The target is dihydrodipicolinate reductase from Aliiroseovarius.

Target sequence: MFHKLTGFFAATATLALMTGAAAAEDWSRIQTEEAFKGLAVGPVWHFSSGTQEAFEDGTLTGHVPGYGNFRGTWEWRDEMYCRKIDFYEVDKKGDDCLIIEAQGNEIRITRNLGKGKSYTARLQPKE

Starting minibinder sequence: MDKEKLKRLIRKFKEVDNSGSGVVVVEELMEIISQLFEVVKGDPEALKALQDPKKARAYMRKVLQ

The predicted pose of the binder on its target:
């Protein structure tokens, strides 16, 4: 057994104890395709009012209320999630590379090669 | 319902929707739509309209008239 409580308690207690401290930043940047796949490929990404899902084969789907469903492709390039999307119900397209950061069951994406705005999604595993 | 905030959000939606390069800013749309839902949450027909791509634009056009 070893100090046993260490991993569990440290993670939980750290969250509880460190939330009272100024400026503990615990988002971790995802730098490799393997790490991205292990974290974010499979689960549904729940943003404030829309969803996205990335698949192992380099495809993606999602939904934005008022725009409808979208589909597209992604690749890991330059330590970023680069994707092209098509809102085929309203004939609009998007193209961007995003920095991905992780914290618990959440990701934070930062648009425009990491120079744009950041958005957070909750990861919901599928059955 | 805060009609001025509603109109301001709809104008911002249209600006993002019609941005010059033809590039859609997906996450900004999701954020704007979330705020629109908060403004109209007491109006079930508005909520229903904003979820349907065809009805959402008609609703927004009516509001800005």
């Amino acid at each position: 057994m070893f100090h046993k409580l260490t991993g569990f308690f440290a993670a939980t207690a750290t969250l509880a104890l460190m939330t009272g401290a100024a400026a503990a930043e615990d988002w971790s940047r995802i730098q490799t395709e393997e790490a991205f796949k292990g974290l974010a490929v499979g689960p549904v990404w729940h943003f404030s009012s829309g969803t996205q899902e990335a698949f192992e084969d380099g495809t993606l789907t999602g939904h934005v209320p008022g725009y409808g469903n979208f589909r597209g492709t992604w690749e890991w390039r330059d330590e970023m999630y680069c994707r092209k999307i098509d809102f085929y119900e309203v004939d609009k397209k998007g193209d961007d590379c995003l920095i991905i950061e992780a914290q618990g069951n959440e990701i934070r994406i930062t648009r425009n090669l990491g120079k744009g705005k950041s958005y957070t999604a909750r990861l919901q595993p599928k059955e | 319902m805060d009609k001025e905030k509603l109109k301001r959000l709809i104008r911002k939606f249209k600006e993002v929707d019609n941005s010059g390069s033809g590039v859609v800013v997906v996450e900004e749309l999701m954020e704007i739509i979330s705020q629109l839902f908060e403004v109209v949450k007491g109006d079930p027909e508005a909520l229903k309209a904003l979820q349907d791509p065809k009805k959402a634009r008609a609703y927004m056009r009516k509001v800005l008239q």

All structures described here, and all gains, losses and ties in binding, are computed rather than measured.

## Candidate 1: V25→N

Binder V25, in the loop before helix 2, rests against target R111. After V25→N, the binder is predicted to bind far more loosely, and the starting design remains the baseline. The variant has no reliable placement on the target, so contacts cannot explain the loss.

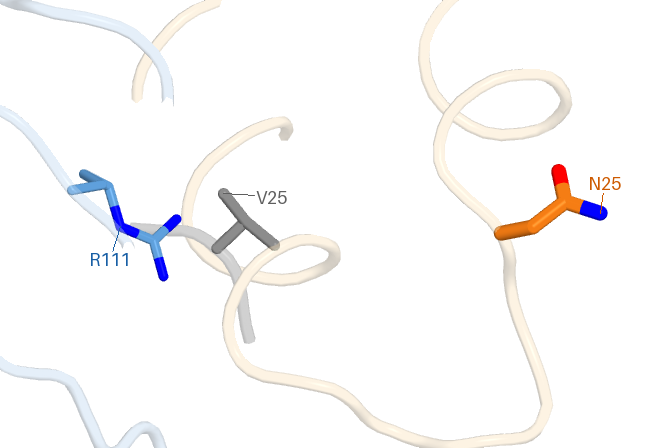
V25→N overlaid on the baseline pose near target R111, with the old side chain gray, the new one orange and target residues blue. In every panel, a dashed line is a polar contact in that particular model; the discussion ignores those that don't recur across predictions.

## Candidate 2: E27→H/S34→H

On binder helix 2, E27 forms salt bridges with target R83 and R111 and lies against I109 and Y119, while S34 touches target S48. The variant is predicted to associate far less readily and is discarded. No dependable complex emerges. Losing the negative charge beside the arginines may contribute, although neither substitution is isolated.

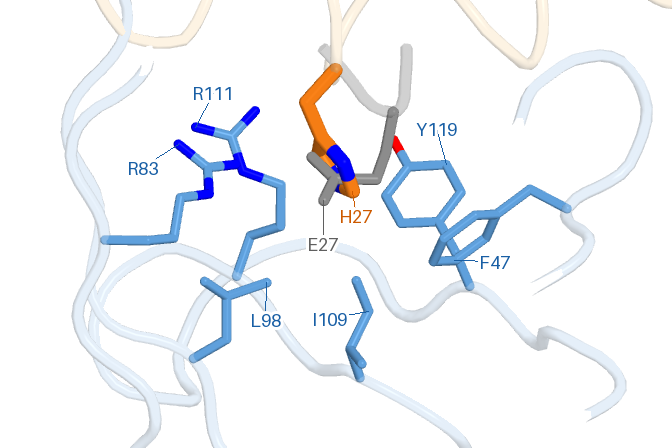
E27→H overlaid on the baseline pose near target R83, I109, R111 and Y119.

## Candidate 3: V24→W/M30→F/Q51→S

Binder loop residue V24 contacts target Y67, F87, K92 and K93. M30, on helix 2, nestles among target F47, G50, V64 and F70, and Q51, on helix 3, grazes target P65 and G66. With these substitutions installed, the design is expected to be a far inferior binder and is dropped. Its position is uncertain, though crowding by the added rings is a possible cause.

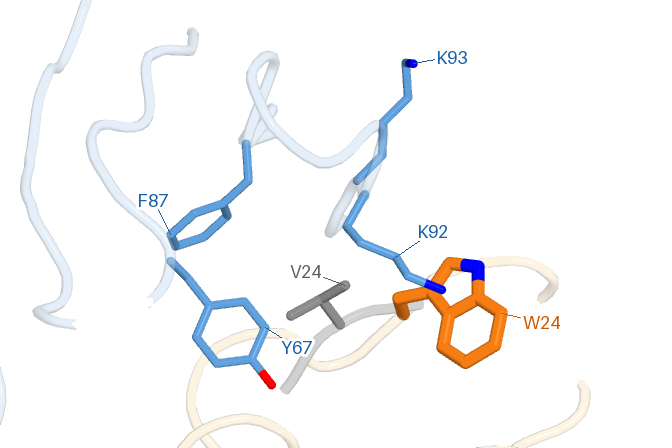
V24→W with target Y67, F87, K92 and K93.

## Candidate 4: I33→M/S34→A/K41→A

On binder helix 2, I33 meets target S49 and P65, and S34 meets target S48. Binder loop residue K41 has no lasting contact. Together, the substitutions greatly weaken the modelled interaction, and the baseline stands. Without a trustworthy bound structure, the cause is unresolved.

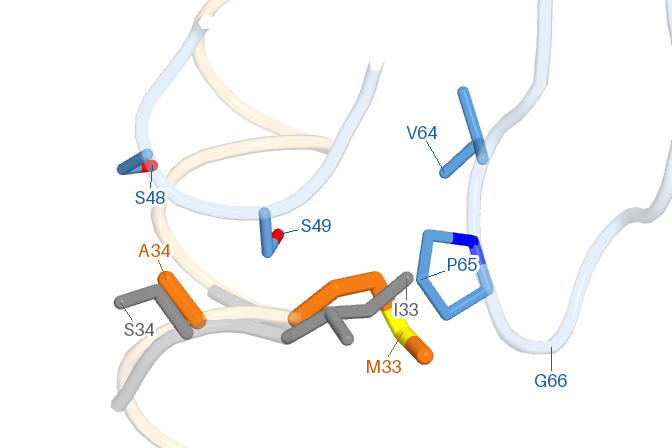
I33→M/S34→A overlaid on the baseline pose near target S48, S49 and P65.

## Candidate 5: V23→R/V26→L

Binder loop residue V23 only brushes target K93, G94 and D95. V26, at the start of helix 2, sits against target F70, I85 and F87. The variant shows improved predicted binding and becomes the baseline.

R23 hydrogen-bonds to target N112 and the D95 backbone, and touches D96 and L113. L26 keeps the hydrophobic contacts and also reaches target R83. Either the new polar contacts or fuller packing could account for the gain.

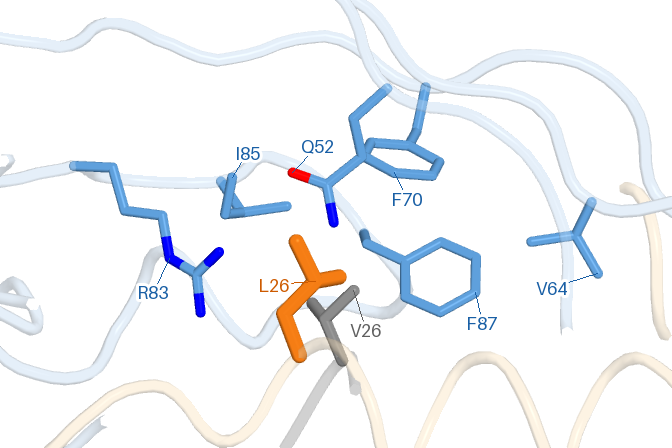
V26→L with target F70, R83, I85 and F87.

## Candidate 6: P53→A

P53, on binder helix 4, lightly contacts target Y67, Y88 and E89 in this baseline. After P53→A, the binder is expected to bind much more loosely, so proline stays. The variant cannot be placed with confidence. Such light contacts hardly explain the loss, and proline's rigidity may instead help shape the binder.

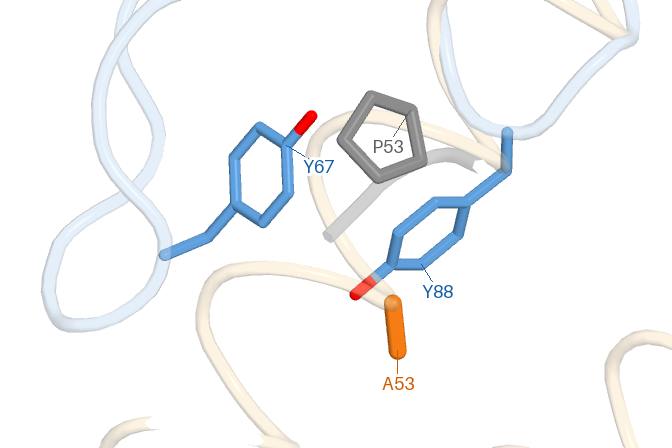
P53→A overlaid on the baseline pose near target Y67 and Y88.

## Candidate 7: L50→I

L50, on binder helix 3, has a backbone hydrogen bond with target Y88. The L50→I variant is predicted to associate far less readily and is not kept. I50 bonds backbone to backbone with target G66 instead, and binder L26 loses contact with target R83. Isoleucine branches close to the backbone and may alter the binder's own packing, but the contacts alone do not explain so large a drop.

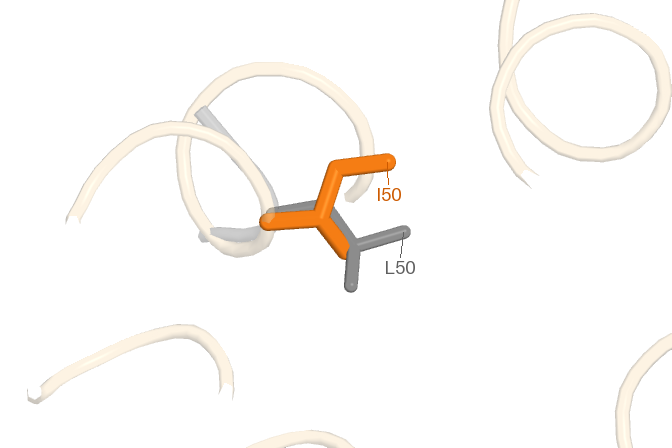
L50→I, with the old binder overlaid on the new pose and no target residue near enough to draw.

## Candidate 8: R23→P

Binder R23 reaches from the loop to target D95, D96, N112 and L113. With R23→P installed, the design is expected to be a superior binder and takes over as the baseline.

P23 simply rests on target G94. The arginine's hydrogen bonds disappear, binder M30 loses target F70, and binder E27 approaches the like-charged target D96. These contacts do not explain the gain, which may come from a stiffer loop.

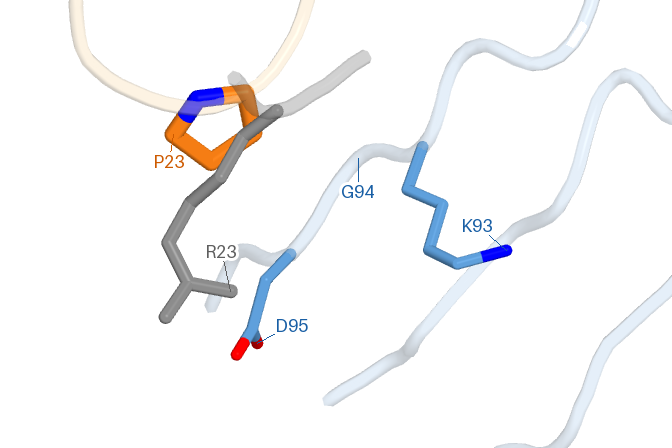
R23→P near target K93, G94 and D95, with the old binder overlaid on the new pose.

## Candidate 9: L29→Y

L29, on binder helix 2, lies against target V64 and Y67. L29→Y sharply weakens the predicted interaction and is set aside. No reliable binding mode is found. Tyrosine may be too bulky or too polar for this hydrophobic contact.

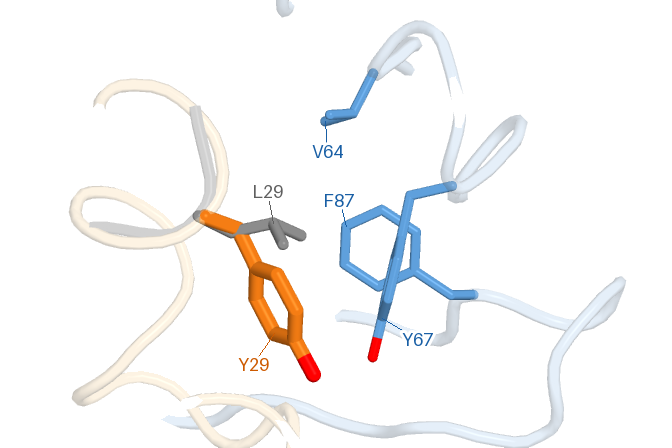
L29→Y overlaid on the baseline pose near target V64, Y67 and F87.

## Candidate 10: V24→Q

Binder V24 now touches target F87 and shares a backbone hydrogen bond with target K93. The V24→Q variant shows greatly reduced predicted binding, leaving the baseline unchanged. Its pose is unresolved. In this version of the loop, glutamine may give up the hydrophobic contact without compensation.

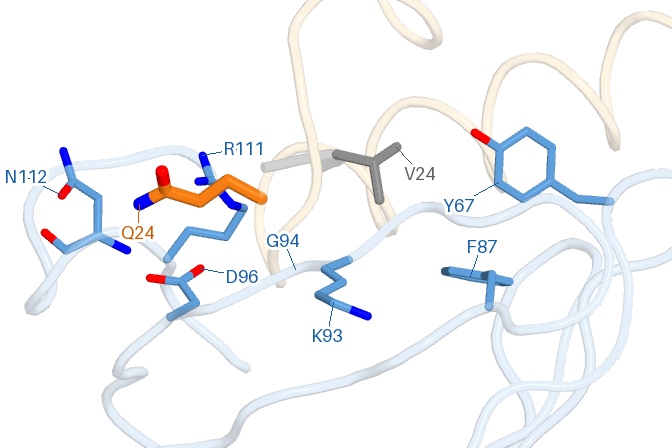
V24→Q overlaid on the baseline pose near target F87, K93, G94 and R111.

## Candidate 11: V25→N

Binder V25 still rests on target R111, but the baseline now carries P23 and L26. After V25→N, the binder is predicted to bind tighter, and the substitution is carried forward.

N25 keeps the contact and adds a hydrogen bond to target R111. Binder L50 regains its backbone bond with target G66, and binder E27 is no longer close to target D96. The same substitution fares badly in candidate 1, which suggests that its neighbors determine whether the amide can reach the arginine.

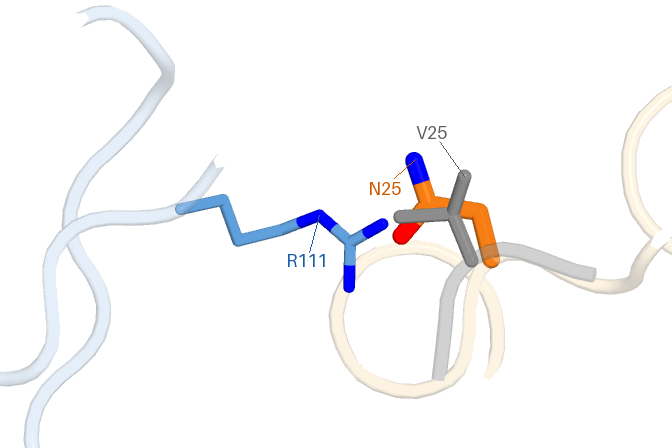
V25→N with target R111.

## Candidate 12: V24→Q/L26→P/S34→A

Binder V24 contacts target F87 and K93, L26 contacts target F70, R83, I85 and F87, and S34 contacts target S48 and S49. The variant is predicted to associate more readily and becomes the baseline.

Q24 makes backbone hydrogen bonds with target R83 and R111 and touches G94. P26 retains leucine's partners, and A34 stays against target S48. Binder P23 now meets target F87 and K92, and binder D17 regains a salt bridge with K92. Binder E27 loses target R111, and binder L29 loses target V64.

Proline suits the first turn of a helix and may help rearrange the loop so that P23 covers F87 in place of V24. That would fit the contrast with candidate 10, but no single substitution can be credited.

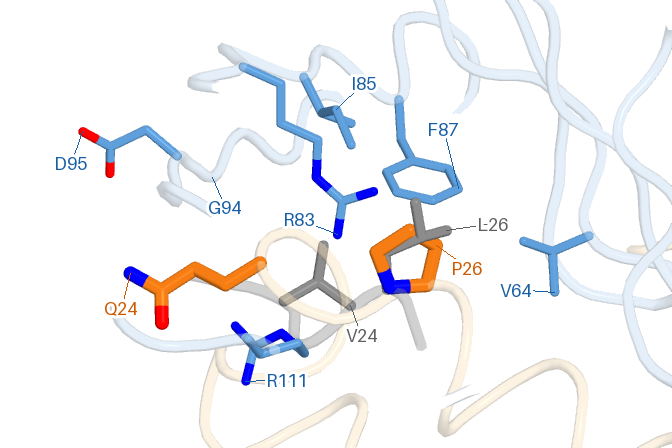
L26→P/V24→Q with target R83, I85, F87, G94 and R111.

## Candidate 13: N25→S/E28→K/M30→Y

Binder N25 now hydrogen-bonds to target R111 and Y119, and E28, on helix 2, skims Y119. Binder M30 lies among target F47, G50 and V64. With these substitutions installed, the design is expected to be a roughly equivalent binder, and the baseline is retained.

S25 keeps target R111 but loses Y119, K28 remains peripheral, and binder Q24 loses its bond to R111. Y30 preserves the packing and adds hydrogen bonds to the backbone of target T51 and H63. Gains and losses may cancel, and position 30 evidently has room for a ring in this context.

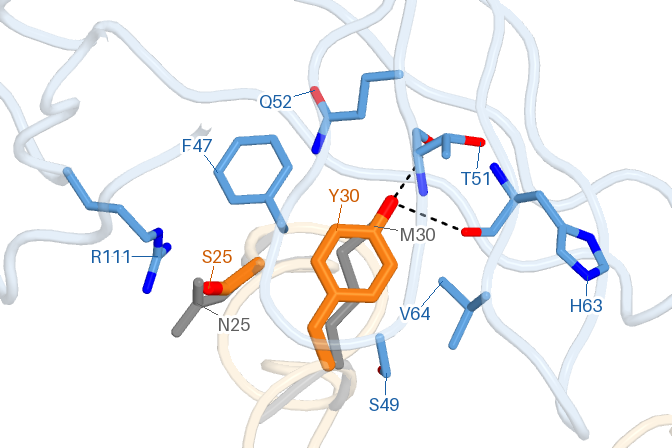
M30→Y/N25→S with target F47, T51, H63, V64 and R111.

## Candidate 14: P26→V/K62→R

Binder P26 sits against target F70, R83, I85 and F87, while K62, on helix 4, makes no persistent contact. The pair severely weakens the modelled interaction and is rejected. No credible pose results. Valine occupies position 26 in the starting design, so the remodelled loop may have come to depend on proline, although K62→R cannot be excluded.

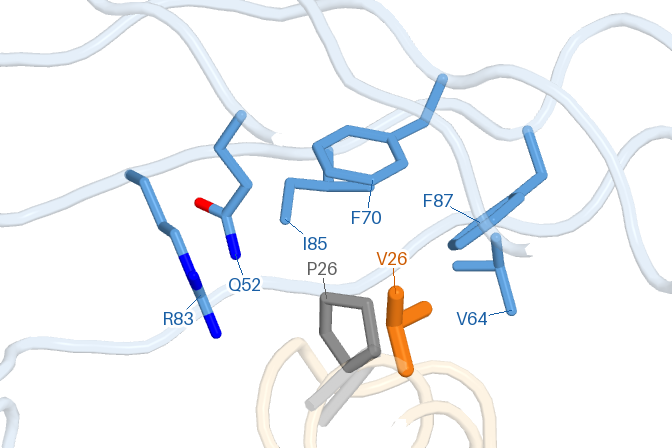
P26→V overlaid on the baseline pose near target F70, R83, I85 and F87.

## Candidate 15: E27→A/M30→N

Binder E27 forms a salt bridge with target R83, hydrogen-bonds to Q52 and touches F47, I109 and Y119. Binder M30 contacts target F47, G50 and V64. The variant shows much poorer predicted binding and is not adopted. Its placement is unreliable. Removing the charge, shrinking the hydrophobic contact, or both could be responsible.

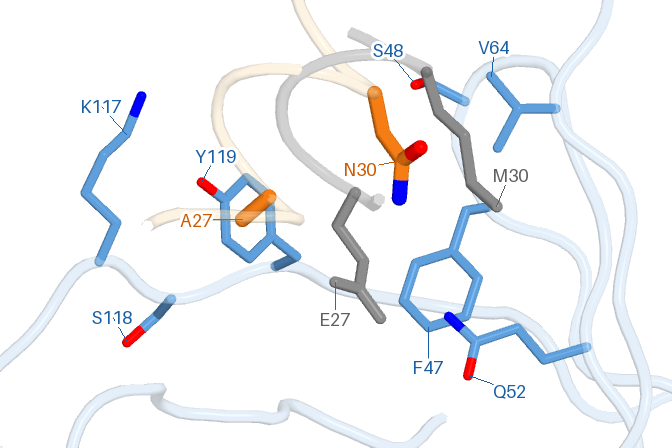
M30→N/E27→A overlaid on the baseline pose near target F47, Q52, V64 and Y119.

## Candidate 16: E27→W/E31→L

Binder E27 pairs with target R83 and Q52. E31, also on helix 2, touches target Y119 and has a backbone hydrogen bond with S48. After E27→W/E31→L, the binder is predicted to bind far more loosely, and the baseline holds.

W27 spreads over target F47, L98, I109, R111 and Y119 but loses the salt bridge and the Q52 bond, while L31 keeps its predecessor's contacts. Binder E28 gains bonds to target K117 and Y119, but binder P26 loses target F70 and R83, and binder F37 loses target S49. The added hydrophobic surface apparently cannot offset the lost charge pairing and disturbed packing.

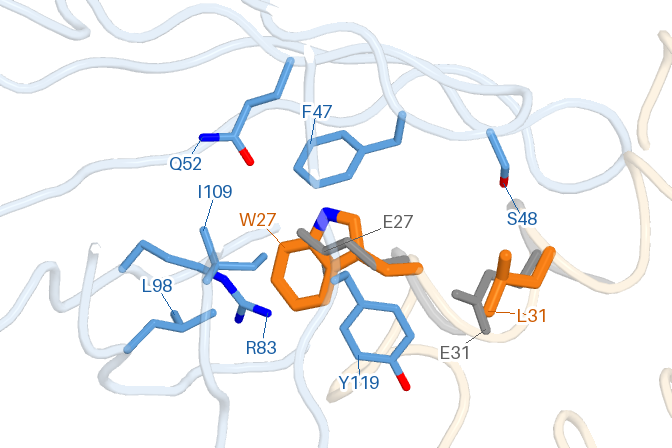
E27→W/E31→L with target F47, Q52, R83, I109 and Y119.

## What the predictions favor

The best design is candidate 12, which differs from the start by V23→P/V24→Q/V25→N/V26→P/S34→A. It is predicted to bind far better than the starting design, with a confidently modelled interface.

Final sequence: MDKEKLKRLIRKFKEVDNSGSGPQNPEELMEIIAQLFEVVKGDPEALKALQDPKKARAYMRKVLQ

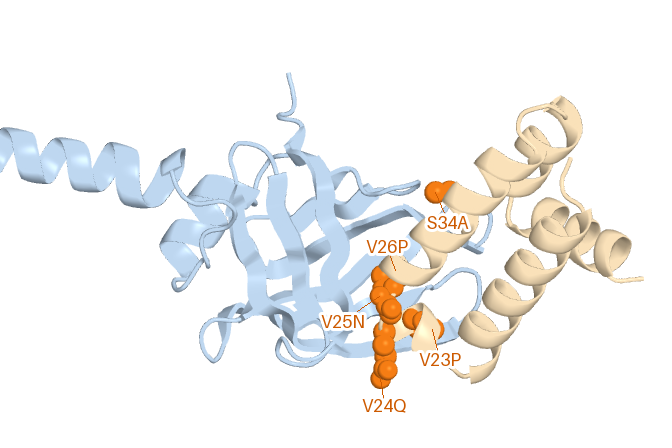
The final complex, with the target pale blue, the binder pale orange and side chains that differ from the start as orange spheres.

The predictions favor a rigid loop leading into binder helix 2, with P23 against target F87 and K92, and a compact, nonpolar P26 against target F70, I85 and F87. Between them, Q24 and N25 supply hydrogen bonds around target R83, R111 and Y119. These residues appear interdependent, since Q24 and N25 each fare badly in an earlier background.

Along helix 2, the models favor a negative charge at position 27 facing target R83, leucine at 29 against target Y67, and a large, mostly hydrophobic side chain at 30 against target F47 and V64. Binder F13 and D17 against target Y67, and I33 and F37 against target P65, extend the interface, though none is varied alone.

The clearest substitutions to avoid are L29→Y, L50→I and P53→A, each strongly unfavorable by itself in the predictions. Replacing E27 is also suspect, because every candidate that does so fares much worse, albeit always alongside another change.